Interviewer: How does a helical binder grip a surface where greasy side chains lie right beside charged ones? That is the problem posed by this site on the ATP synthase epsilon chain from the Patescibacteria group.

The target is: MNTLKFKIATPEKVVYENEIFQVSIPTTTGEITILPNHSPLVSILQAGELRFKDNEGEHLMAVSGGFLEIRANNELIILADNAERAEHIDIDRAEEARNRAEEQMKAVKTGEDIDYAKLQAIIEREVNRMRVGKKYKNIKINS

The starting binder, an 80-residue miniprotein, is: SMSDSELAAQYVGAVNKVRAQGGRPELTDAEAAEVVELMNRYKALMEKLMDAEEAGEDTTEIRRQIAEVRAKYKRMLFGE

Designer: Its three helices meet target strands and loops, where nonpolar Val42, Ile44, Phe67 and Leu79 mingle with Glu69, Arg71 and Asp81. Every structure and binding effect here is computed, not measured.

Interviewer: Should I prioritize E80N?

Designer: There's no particular reason to; predicted binding is about unchanged. The binder's terminal Glu80 only grazes target Asp113, and Asn makes no lasting contact, so little seems at stake. The starting design stays.

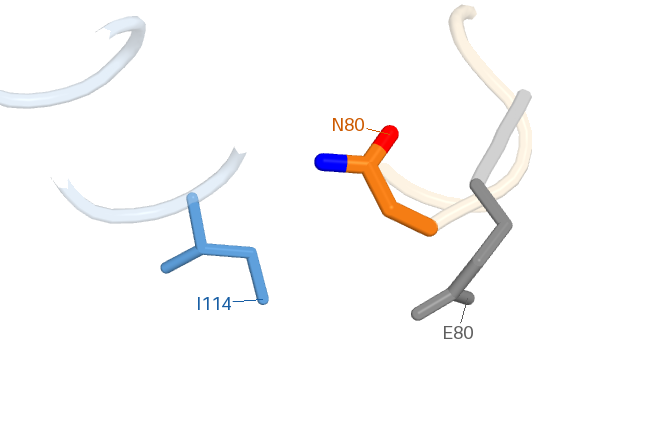
E80N near target Ile114, with the old side chain gray, the new one orange and target residues blue. In every panel, a dashed line is a polar contact in that particular model; the text follows the consensus of the predictions, so the two can differ.

Interviewer: Is S1R/M2L/Q21E/L49Y worth pursuing?

Designer: No, it is predicted to bind worse. Binder Tyr49 adds hydrogen bonds to the target backbone from Pro11 to Lys13, and positions 1 and 2 keep similar contacts. But binder Gln21's hydrogen bond to the target's Thr28 backbone goes, as does Tyr11's to target Glu69. Those losses may outweigh the gains, though no single change can be blamed.

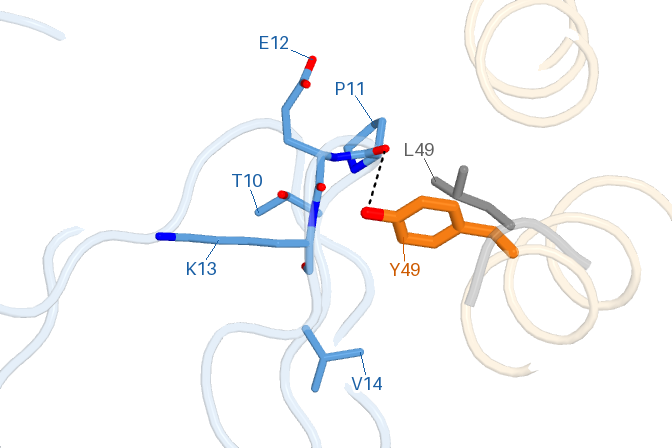
L49Y beside target residues Thr10 through Val14.

Interviewer: How would you classify the effect of A14W/Y42I/M46I/K74W on binding?

Designer: Sharply decreased, in the prediction, and with no reliable pose to inspect. Originally, binder Ala14 nestles against target Val42 and Ile44, Tyr42 against Phe67, and Met46 against Pro11 and its neighbors, while Lys74 pairs with target Asp81. Crowding by tryptophan and loss of that charge are plausible causes.

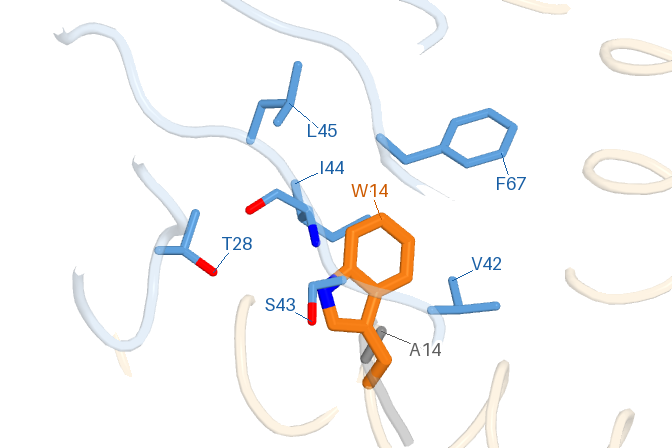
A14W laid onto the earlier pose, near target Thr28, Val42, Ile44 and Phe67.

Interviewer: Y42F/Y73R binds about as well as the best design so far. True or false?

Designer: True, as modelled. Binder Phe42 keeps target Phe67 and reaches Leu79, and Arg73 forms a salt bridge with target Asp81. Binder Tyr11 loses its hydrogen bond to target Glu69, so gains and losses may cancel. Neither change is kept.

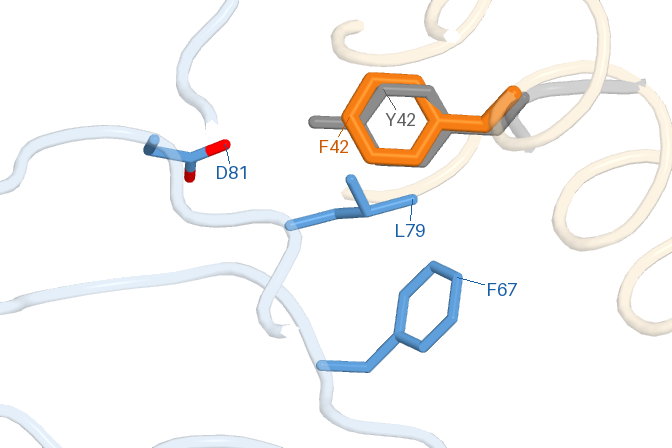
Y42F with target Phe67, Leu79 and Asp81.

Interviewer: Does E54R/R63K strengthen binding?

Designer: Yes, predicted binding strengthens. In the second helix, binder Glu54 has no steady partner, whereas Arg54 pairs with target Glu17. In the third, Lys63 gives up arginine's hydrogen bond to the target's Pro11 backbone but lies along Glu12 and keeps that salt bridge. Either change could be responsible, and both carry forward.

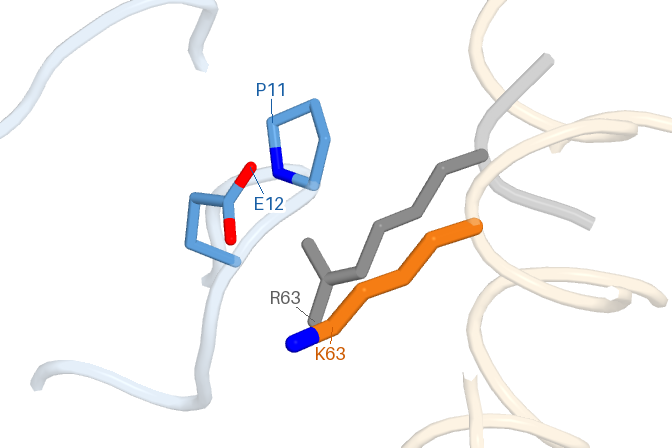
R63K beside target Pro11 and Glu12.

Interviewer: Should K63H be a priority?

Designer: No, expected binding falls steeply, and the pose becomes uncertain. Histidine is shorter and mostly uncharged, so it probably cannot replace binder Lys63's salt bridge to target Glu12.

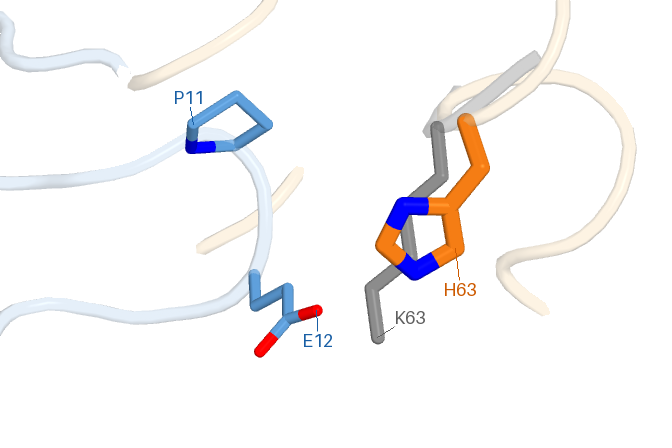
K63H near target Pro11 and Glu12.

Interviewer: Is L7H worth following up?

Designer: No, it is computed to bind worse. Leu7, in the binder's first helix, touches target Val42 and Glu69. Histidine hydrogen-bonds to Glu69 but leaves Val42, suggesting that the nonpolar contact is worth more.

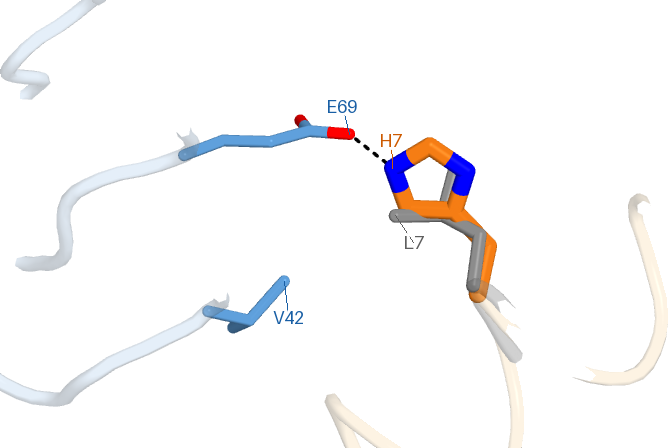
L7H with target Val42 and Glu69.

Interviewer: With M50L/Y73H, is binding increased, decreased or unchanged?

Designer: Decreased, by prediction. Binder Leu50 meets target Lys7 and Val14 as methionine does, and position 73 stays peripheral. The clearer losses are remote: binder Gln10 and Tyr11 drop hydrogen bonds to the target's Pro40 backbone and Glu69. The contacts don't reveal which change causes that.

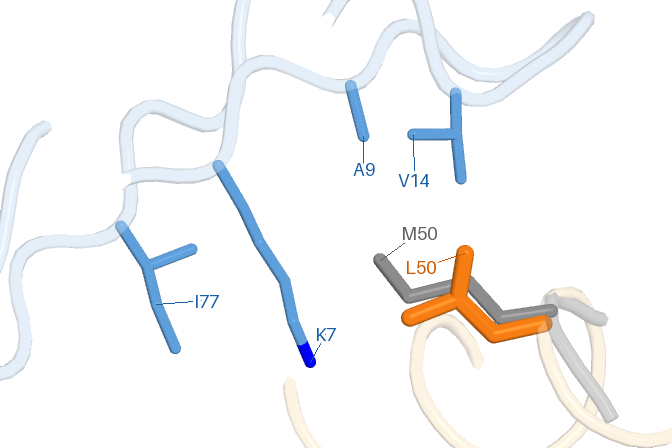
M50L among target Lys7, Ala9, Val14 and Ile77.

Interviewer: Suppose I claim that M46Y/Y73L and the best design so far bind about equally.

Designer: False; the mutant is predicted to bind far worse. Binder Tyr46 touches the same target residues as methionine, Ala9 to Pro11 and Leu79, while Leu73 loses tyrosine's faint contacts. Binder Lys63's salt bridge to target Glu12 also breaks. Perhaps the rigid ring at 46 displaces the binder, but this pair cannot establish that.

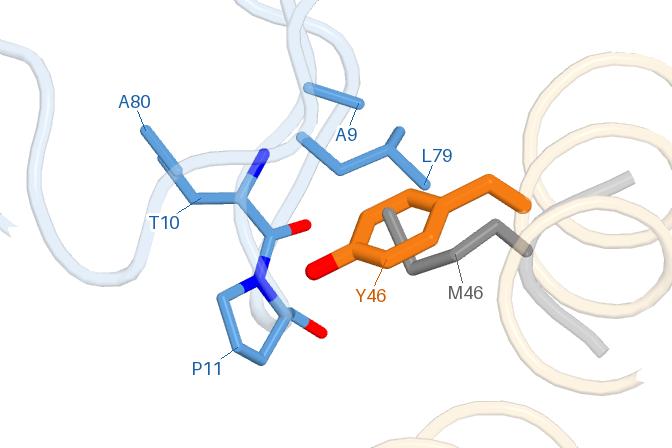
M46Y against target Ala9, Thr10, Pro11 and Leu79.

Interviewer: Does V18S/K63R tighten binding?

Designer: No, modelled binding weakens. Binder Val18 touches target Thr28 and Ile44, and the smaller, polar serine keeps only Ile44. Arg63 bonds to the target's Glu12 backbone but lacks the salt bridge, although arginine makes it in the starting design. Either loss could matter.

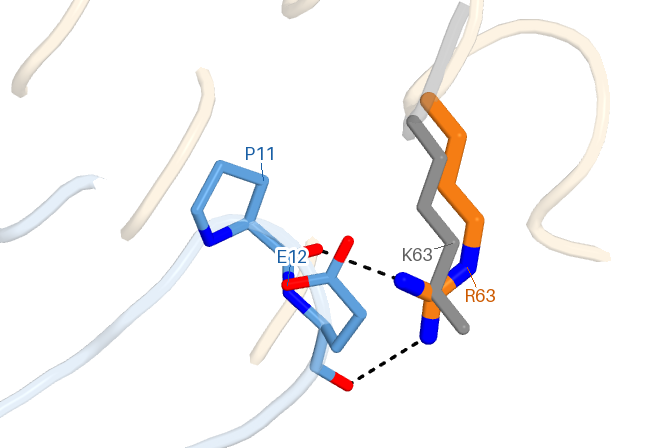
K63R next to target Pro11 and Glu12.

Interviewer: Would you prioritize Y42F alone?

Designer: No, predicted binding falls. Both rings contact target Phe67 and Leu79, so the contacts don't explain why losing the hydroxyl hurts. The earlier, neutral result involves a second change and a different parent design.

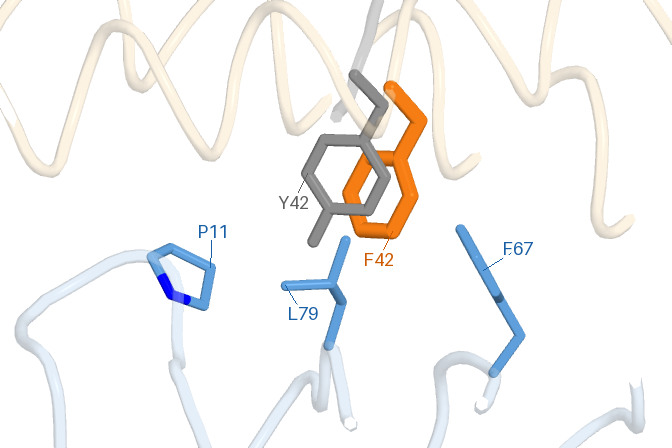
Y42F near target Pro11, Phe67 and Leu79.

Interviewer: Is K43V worth pursuing?

Designer: Yes, it is expected to bind better, and becomes the best design so far. Lys43, in the binder's second helix, pairs with target Glu69 but sits near the positive Arg71. Valine instead settles against target Phe67 and Leu79, and binder Glu47 regains a salt bridge with Arg71. Nonpolar contact and relief from repulsion apparently outweigh the lost ion pair.

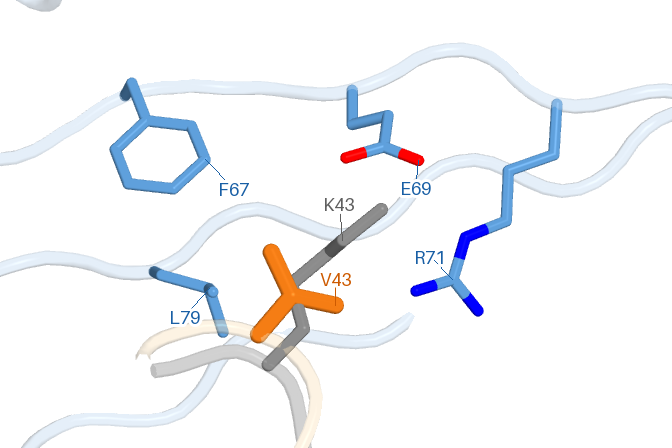
K43V among target Phe67, Glu69, Arg71 and Leu79.

Interviewer: How do you classify E47D/K74N?

Designer: Predicted binding is decreased. Binder Glu47 pairs with target Arg71, and Lys74 with target Asp81; neither replacement holds a steady contact. Aspartate keeps the charge but probably lacks the reach, while asparagine is both shorter and neutral.

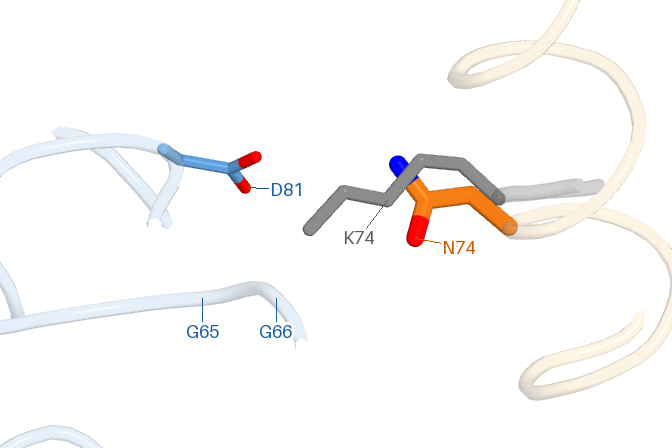
K74N near target Gly65, Gly66 and Asp81.

Interviewer: True or false: L49V/E53M/R70Q/E80T binds about like the best design so far?

Designer: False; it is predicted to bind better, and all four changes are kept. Binder Glu53 only brushes the like-charged target Glu12, whereas methionine lies against Glu12 and Lys13. Binder Gln70 replaces arginine's salt bridge to target Asp81 with a hydrogen bond, and positions 49 and 80 remain marginal. Met53 is a plausible contributor, but it isn't tested alone.

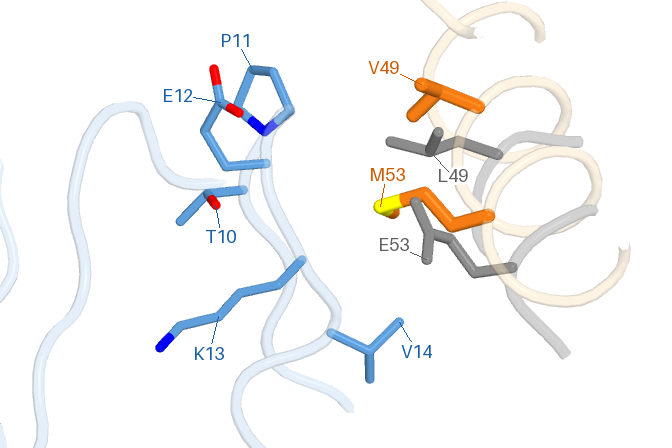
E53M and L49V beside target residues Thr10 through Val14.

Interviewer: Does S1Q/Y11M strengthen binding?

Designer: No, computed binding is much weaker. Binder Tyr11 rests against target Val42 and Glu69 and hydrogen-bonds to the latter; methionine keeps only Val42. Gln1, like serine, just skims target Ala72. Losing tyrosine looks costly, though the terminal change may contribute.

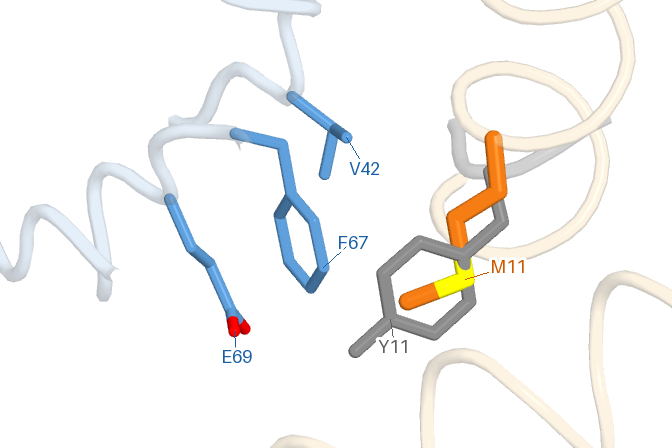
Y11M with target Val42, Phe67 and Glu69.

Interviewer: Should I prioritize S1F?

Designer: No, predicted binding drops sharply. Binder Phe1 finds no stable partner, and binder Met2, Tyr11 and Tyr73 lose nonpolar contacts with target Pro40, Glu69 and Phe67, respectively. The binder may shift, but serine's slight contact with target Ala72 hardly explains so large an effect.

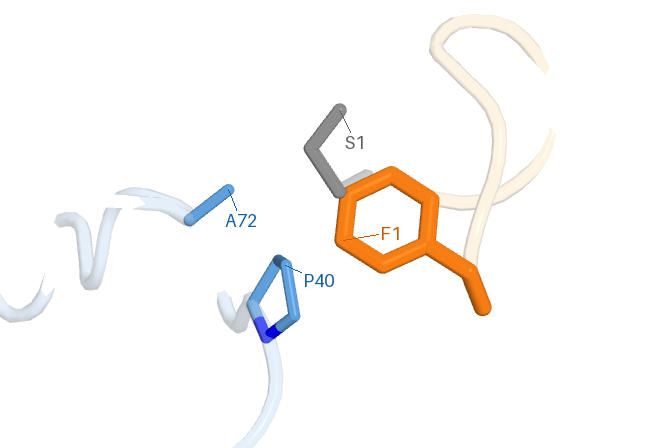
S1F near target Pro40 and Ala72, with the old binder laid onto the new pose.

Interviewer: Which design is best overall?

Designer: The one carrying K43V/L49V/E53M/E54R/R63K/R70Q/E80T. It is predicted to bind far better than the start, with a confidently modelled interface.

Its sequence is: SMSDSELAAQYVGAVNKVRAQGGRPELTDAEAAEVVELMNRYVALMEKVMDAMRAGEDTTEIKRQIAEVQAKYKRMLFGT

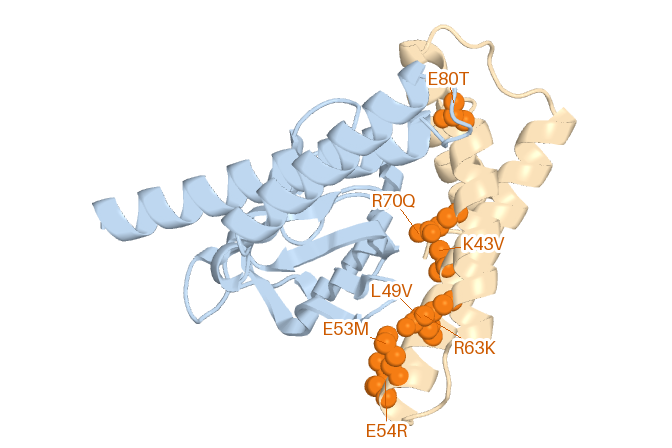
The final complex, with the target pale blue, the binder pale orange and side chains that differ from the start as orange spheres.

Interviewer: So what does this target want from a binder?

Designer: The predictions favor a nonpolar center with well-placed polar partners around it. Binder Tyr42 and Val43 cover target Phe67 and Leu79, and flexible Met46 and Met50 meet the stretch from target Lys7 to Val14. Binder Leu7, Ala14 and Val18 supply nonpolar surface toward target Val42 and Ile44, with Tyr11 also hydrogen-bonding to Glu69.

Long charged side chains suit the edges: binder Lys63 for target Glu12, Glu47 for Arg71, and Lys74 for Asp81. Binder Arg54 is less certain, since it ends up near target Lys7 without its earlier salt bridge.

The predictions argue against lysine at binder position 43, histidine at 7 or 63, and phenylalanine at 1 or 42. With less certainty, because the changes come in groups, they also discourage bulky rings at 14 or 46, replacing Tyr11, and shortening the side chains that reach the target's charges.